The target was Excinuclease ABC subunit C, from bacteria.

Target sequence, possibly a single domain: MFFYIYVLESIKDGKRYIGYTNNLKKRIEEHKKGMSFSTKFRLPFELAYFEGCKNIEDAKRRENYLKTTQGRRFLGLRLQEHKRHKTAFGSGS

Starting minibinder: MSEVKIIVRMKKSGDAWKVVHELLSLGARLEALIDGDNIELIFSSSSNDEDELDKKLKLMEDFAKEIEDLAEVEEELEEQ

The predicted pose of the binder on its target:
Amino acid sequence: MFFYIYVLESIKDGKRYIGYTNNLKKRIEEHKKGMSFSTKFRLPFELAYFEGCKNIEDAKRRENYLKTTQGRRFLGLRLQEHKRHKTAFGSGS
Amino acid sequence: MSEVKIIVRMKKSGDAWKVVHELLSLGARLEALIDGDNIELIFSSSSNDEDELDKKLKLMEDFAKEIEDLAEVEEELEEQ
Repeated sequence: MFFYIYVLESIKDGKRYIGYTNNLKKRIEEHKKGMSFSTKFRLPFELAYFEGCKNIEDAKRRENYLKTTQGRRFLGLRLQEHKRHKTAFGSGS
Repeated sequence: MSEVKIIVRMKKSGDAWKVVHELLSLGARLEALIDGDNIELIFSSSSNDEDELDKKLKLMEDFAKEIEDLAEVEEELEEQ
């Protein structure tokens, strides 16, 4: 069984949501359909990042870390670097 | 300690989920960055045991050959 920590970015407010699941495809669809109280008023979202592992305790530690100030800074740098790299390779934004 | 890293760049599709499943079954940490229709999968594992690390490298290389039609694959080995 695999465990996922995922990061959604709200198109509406430009801010992130960090969640945890053992079924990422299903959980993303639930968010998109407005079936999650924590995200339904911030739709639409895009999936921006996720981590996966086979160990539930690793996943819980990562979720907790990513919700800290340092974890959010890590996400900002990682996602900003990826977008800069994509732009350089001809995304044309 | 040595770290093996494989980076897979491909379209976000049903095939991408298969790649994610295969990388996770190798027992390492996976990070995925999504940007539009593209996904970058970063698989990393580290070990003090050279034999264990070599086995993981071989499995990763075999996997890279299986997916070369649908993904760009980059491999890195760092010792620290």

All structures and binding outcomes here were predicted by computation, and none came from an assay.

## Trial 1

Leu24Tyr, Glu31Ile and Glu40Met in the binder gave a large predicted loss, so the start remained the working design. Binder Leu24 had rested against target Phe2, Tyr4 and Gly52, Glu31 had formed a salt bridge with target Arg78, and Glu40 had hydrogen-bonded to target His82. The variant could not be placed reliably, leaving crowding and lost polar bonds as possible causes.

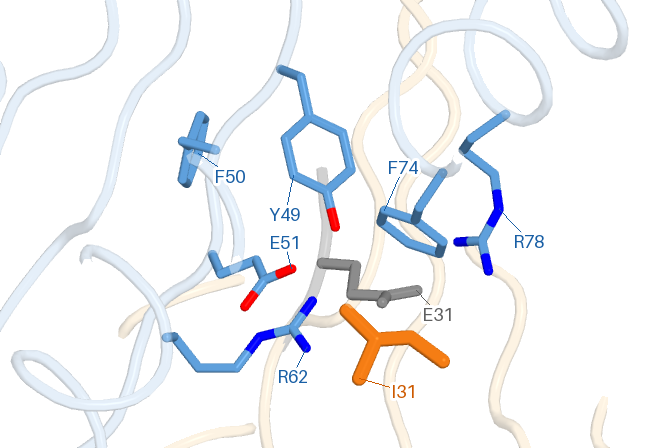
Glu31Ile overlaid on the earlier pose, with the old side chain gray, the new one orange and target residues, including Tyr49 and Arg78, blue. Dashes in these pictures mark polar contacts in a single prediction; the text follows the consensus of the predictions, so the two can differ.

## Trial 2

With Trp17Met, Arg29Lys and Leu33Phe, predicted affinity was higher, and this became the working design. Phe33, on the binder's second strand, kept leucine's contacts with target Tyr49, Arg78 and His82 and added Leu79, perhaps filling that patch better. Credit was uncertain, since Lys29 also escaped a like charge at target Arg62, while Met17 gave up packing against target Leu24 and Lys25.

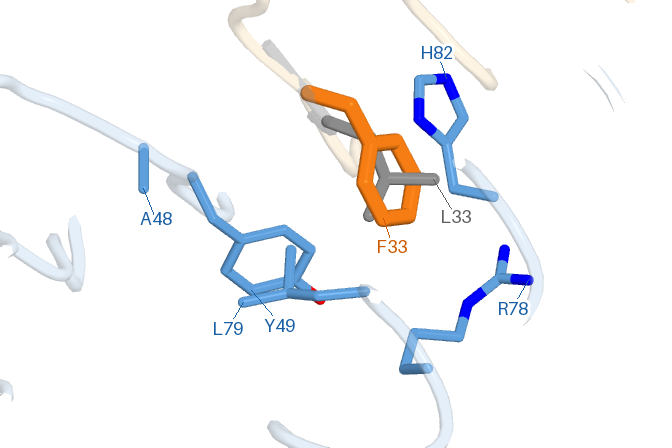
Leu33Phe among target Tyr49, Arg78, Leu79 and His82.

## Trial 3

Lys29Arg, Glu31His, Ile34Leu and Glu40Asn lowered predicted affinity and were dropped. Binder His31 still hydrogen-bonded to target Tyr49 but lacked the salt bridge. Leu34 lost target Tyr49, and the shorter Asn40 only grazed target His82. Any of these could have contributed.

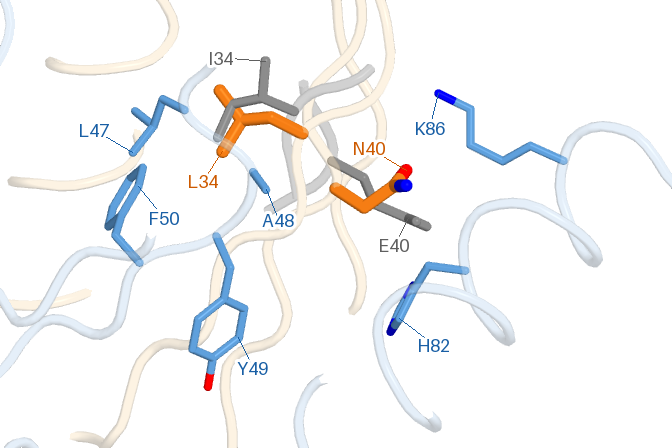
Ile34Leu and Glu40Asn with target Leu47, Tyr49 and His82.

## Trial 4

Ala28Gly and Ala32Gly brought a predicted gain, and both joined the working design. Binder Gly32 kept its backbone hydrogen bond to target Phe50 but stopped packing against it, and Gly28, in a loop, made no lasting contact. Met17 now reached target Leu24, while Ile34 lost target Tyr49. Removing two methyl groups may have let the binder settle differently.

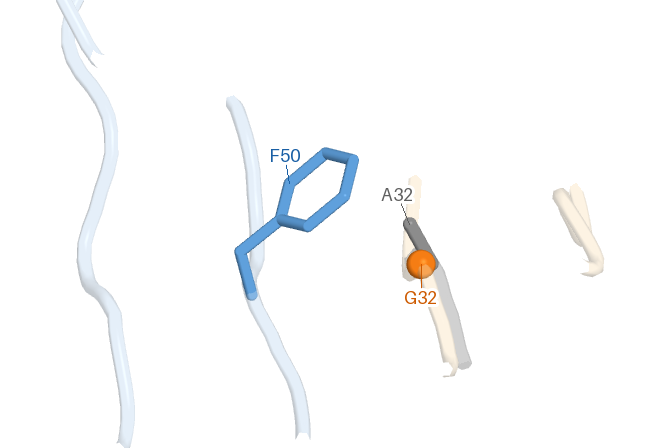
Ala32Gly beside target Phe50.

## Trial 5

After Glu31Met, Phe33Ser and Glu40Met, predicted affinity was much lower, and the working design stood. The methionines lost the glutamates' polar bonds to target Tyr49, Arg78 and His82. Small, polar Ser33 retained only target His82, probably leaving the ring's former patch poorly covered.

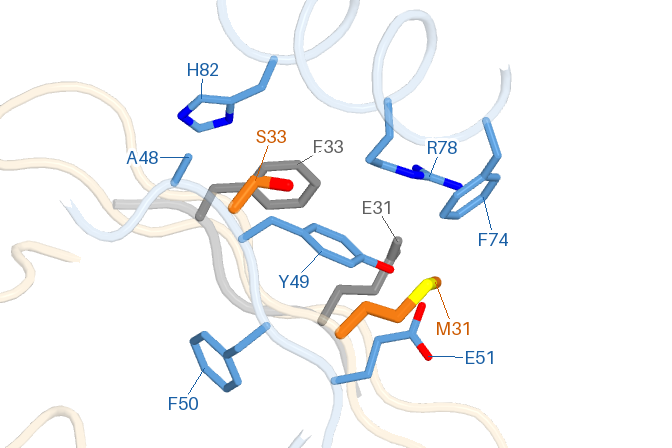
Glu31Met and Phe33Ser facing target Tyr49, Arg78 and His82.

## Trial 6

Lys12Phe and Glu74Leu left predicted affinity about level and were not kept. In a binder loop, Phe12 replaced a like charge near target Lys32 with packing against target Leu47. Leu74, on the fourth strand, met target Phe89. These extra hydrophobic contacts brought no evident benefit.

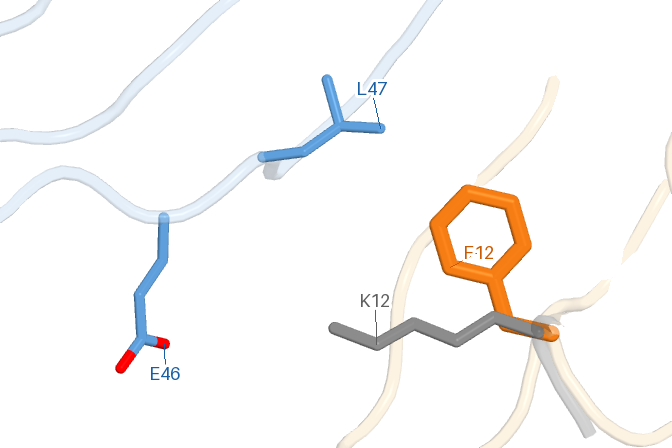
Lys12Phe near target Glu46 and Leu47.

## Trial 7

Lys12Tyr, Glu31Val, Gly32Trp and Glu74Phe caused a large predicted loss and were discarded. No dependable binding geometry emerged. Valine could not supply binder Glu31's salt bridge, and tryptophan plausibly lacked room where the binder's backbone had paired with target Phe50.

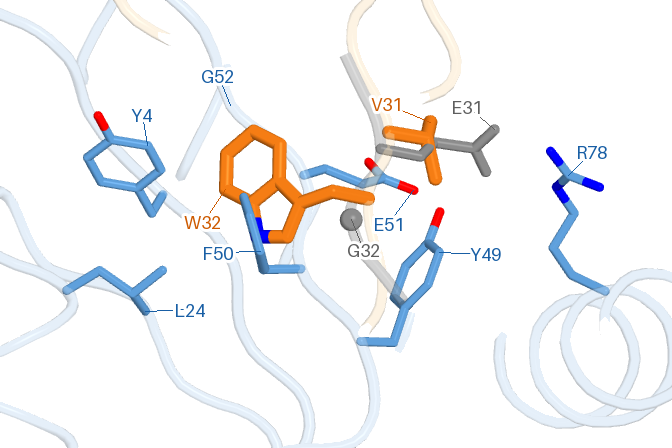
Glu31Val and Gly32Trp overlaid on the earlier pose, with target Tyr49, Phe50 and Arg78.

## Trial 8

Met17Tyr, Gly32Ala, Phe33Ile and Leu77Glu produced a predicted loss, and none was retained. Binder Ile33 no longer touched target Arg78, Tyr17 traded target Tyr4 for Lys25, and His21 lost a hydrogen bond to that same tyrosine. Ala32 regained packing against target Phe50, which apparently did not compensate.

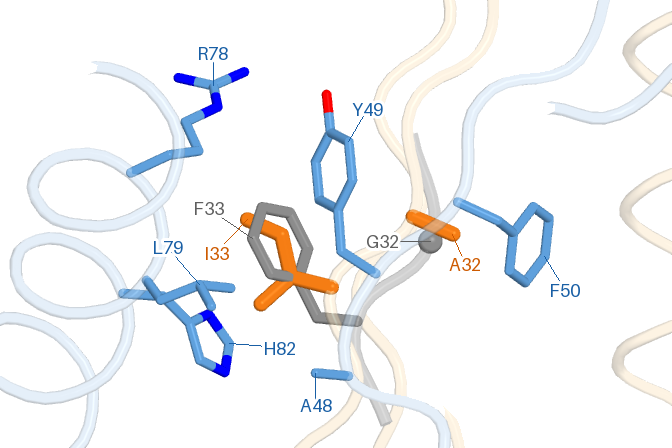
Phe33Ile and Gly32Ala with target Tyr49, Phe50 and Arg78.

## Trial 9

Ile7Lys, Leu24Trp, Leu30Phe and Asp35Asn sharply lowered predicted affinity, leaving the working design unchanged. The modelled complex was too uncertain to show contacts. Tryptophan may have overfilled binder Leu24's site, and neutral asparagine could not reproduce Asp35's salt bridge with target Lys86.

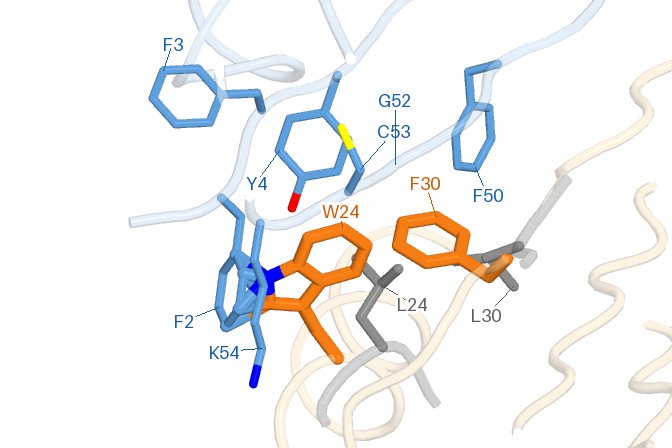
Leu24Trp and Leu30Phe near target Phe2, Tyr4 and Gly52.

## Trial 10

Lys12Phe, His21Glu, Ile34Val and Glu40Gln raised predicted affinity, and all entered the working design. Binder Phe12 again met target Leu47, and Val34 lost target Phe50 but kept its backbone bond to Ala48. Glu21 lacked the hydrogen bond to target Tyr4, and the one to target His82 passed from binder position 40 to Asp35. With Lys12Phe previously part of a neutral pair, no single cause stood out.

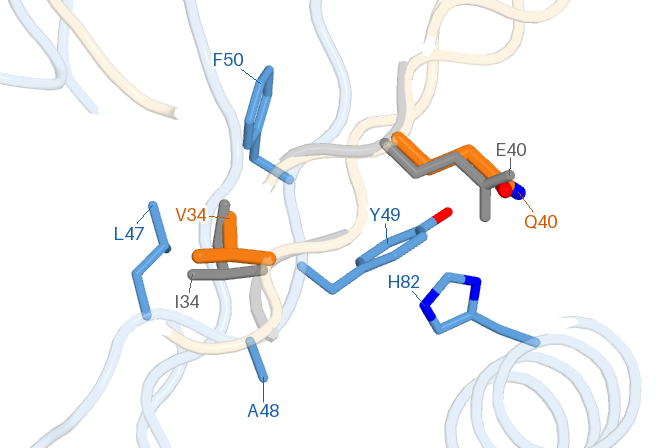
Ile34Val and Glu40Gln beside target Leu47, Ala48 and His82.

## Trial 11

Arg9Lys, Glu21Ile, Leu24Tyr and Gln40Arg led to a large predicted loss and were set aside. Tyr24, on the binder's first helix, gained packing against target Cys53 and Lys54, but both it and binder Val20 lost target Tyr4. The bigger ring may have displaced the helix. Ile21 and Arg40 kept their predecessors' contacts, though both altered the charge.

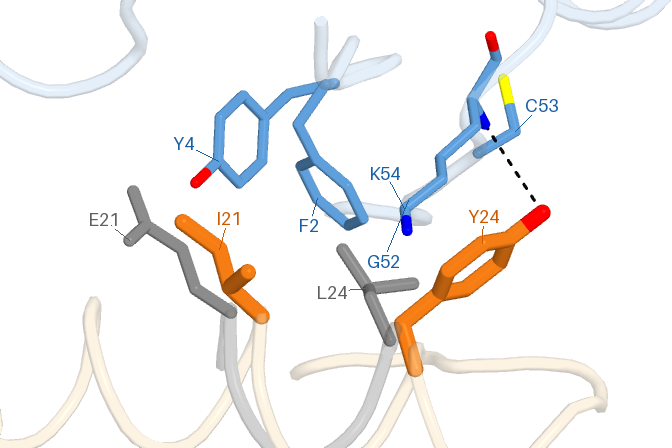
Leu24Tyr and Glu21Ile with target Phe2, Tyr4 and Lys54.

## Trial 12

Val8Ile, Ser13Asp and Ser25Arg made essentially no difference to predicted affinity and were not adopted. Binder Arg25 lay against target Phe2 and made a backbone hydrogen bond with target Lys54, to no apparent advantage. The other two positions had no steady target partner.

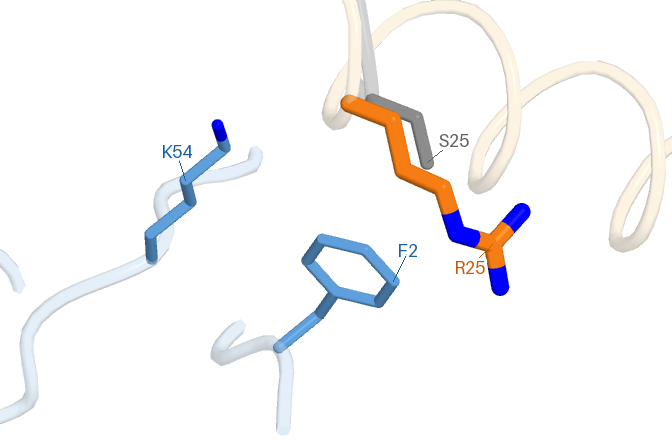
Ser25Arg beside target Phe2 and Lys54.

## Trial 13

With Asp35Arg, Ser44Pro and Leu77Val, predicted affinity fell steeply, and the working design stayed. Binder Arg35 lost aspartate's bonds to target His82 and Lys86, as might be expected of a positive charge facing lysine. Pro44 made no target contact but, lacking a backbone NH, could have disturbed the binder's third strand.

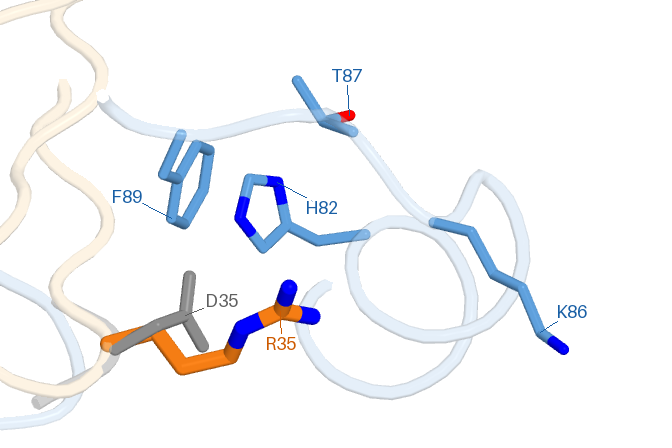
Asp35Arg near target His82 and Lys86.

## Trial 14

Leu30Ile, Phe33Leu, Ile42Asn and Glu74Tyr gave much lower predicted affinity and were dropped. Binder Leu33 fell short of target Leu79, and Asp35 lost its hydrogen bond to target His82. Position 42 only brushed target Arg78 before and after, so any harm from polar asparagine probably arose within the binder's fold.

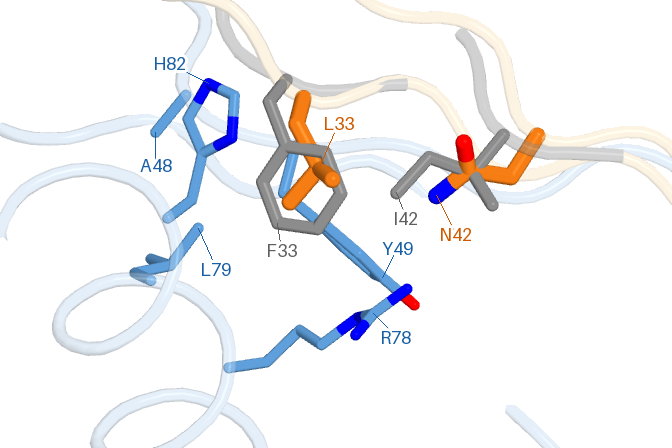
Phe33Leu and Ile42Asn with target Tyr49, Arg78 and Leu79.

## Trial 15

Ser25Arg, Ile42Val and Ser44Pro resulted in a large predicted loss and were not carried forward. Binder Arg25 repeated its contacts from the neutral twelfth trial, Val42 stayed marginal, and Lys5 came near the like charge of target Arg78. These contacts hardly explained so large a drop. Proline in the strand was again a suspect, though never tested alone.

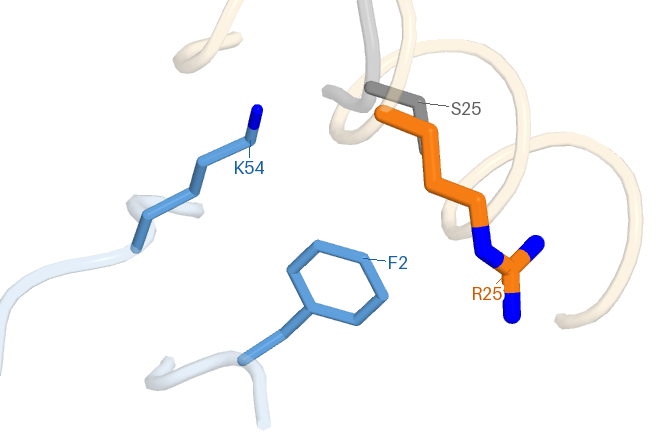
Ser25Arg with target Phe2 and Lys54.

## Trial 16

Leu24Trp, Gly32Ile and Glu74His left predicted affinity far below that of the working design, which was kept. No trustworthy placement was found. Binder Leu24 had fitted against target Phe2, Tyr4 and Gly52, and Gly32 had paired with target Phe50, so added bulk at either site may have obstructed binding.

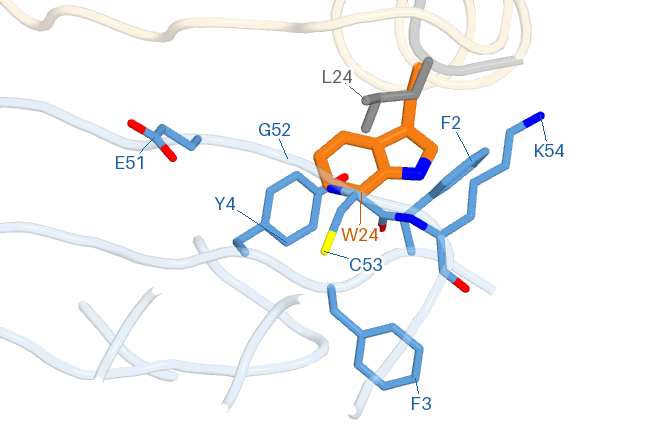
Leu24Trp overlaid on the earlier pose, with target Phe2, Tyr4 and Gly52.

## What the predictions favored

The best design came from trial 10: MSEVKIIVRMKFSGDAMKVVEELLSLGGKLEGFVDGDNIQLIFSSSSNDEDELDKKLKLMEDFAKEIEDLAEVEEELEEQ

It carried Lys12Phe, Trp17Met, His21Glu, Ala28Gly, Arg29Lys, Ala32Gly, Leu33Phe, Ile34Val and Glu40Gln. Its interface was confidently modelled, and its predicted affinity was far higher than the start's.

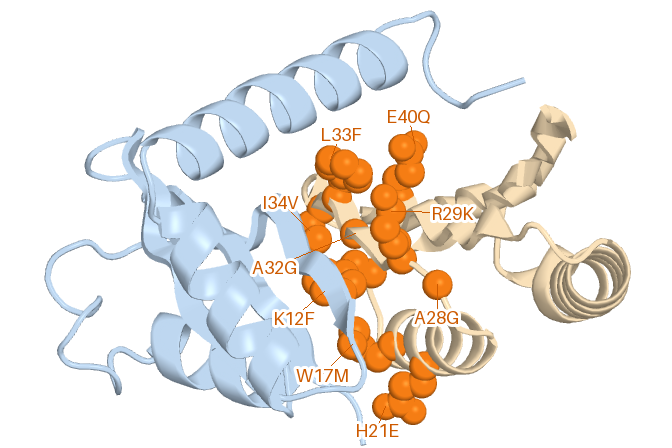
The whole final complex, with the target pale blue, the binder pale orange and side chains differing from the start as orange spheres.

Changes always came in groups, so preferences at single positions remained inferences. The predictions favored a binder strand whose backbone at positions 30, 32 and 34 paired with target Gly52, Phe50 and Ala48. Along it, they favored tiny glycine at 32, phenylalanine at 33 reaching target Leu79, and a branched hydrophobic residue such as valine at 34. Acidic side chains at 31 and 35 matched target Arg78 and Lys86.

Around that strand, binder Val20 and Leu24 offered modest aliphatic side chains to target Phe2, Tyr4 and Phe50, with Met17 and Ile39 in support. Glutamate or glutamine at 40 suited target His82.

The predictions disfavored designs with large aromatics at binder position 24, bulk at 32, smaller residues at 33, loss of either acid at 31 or 35, or proline at 44. Extra contacts at the rim did not by themselves ensure a predicted gain.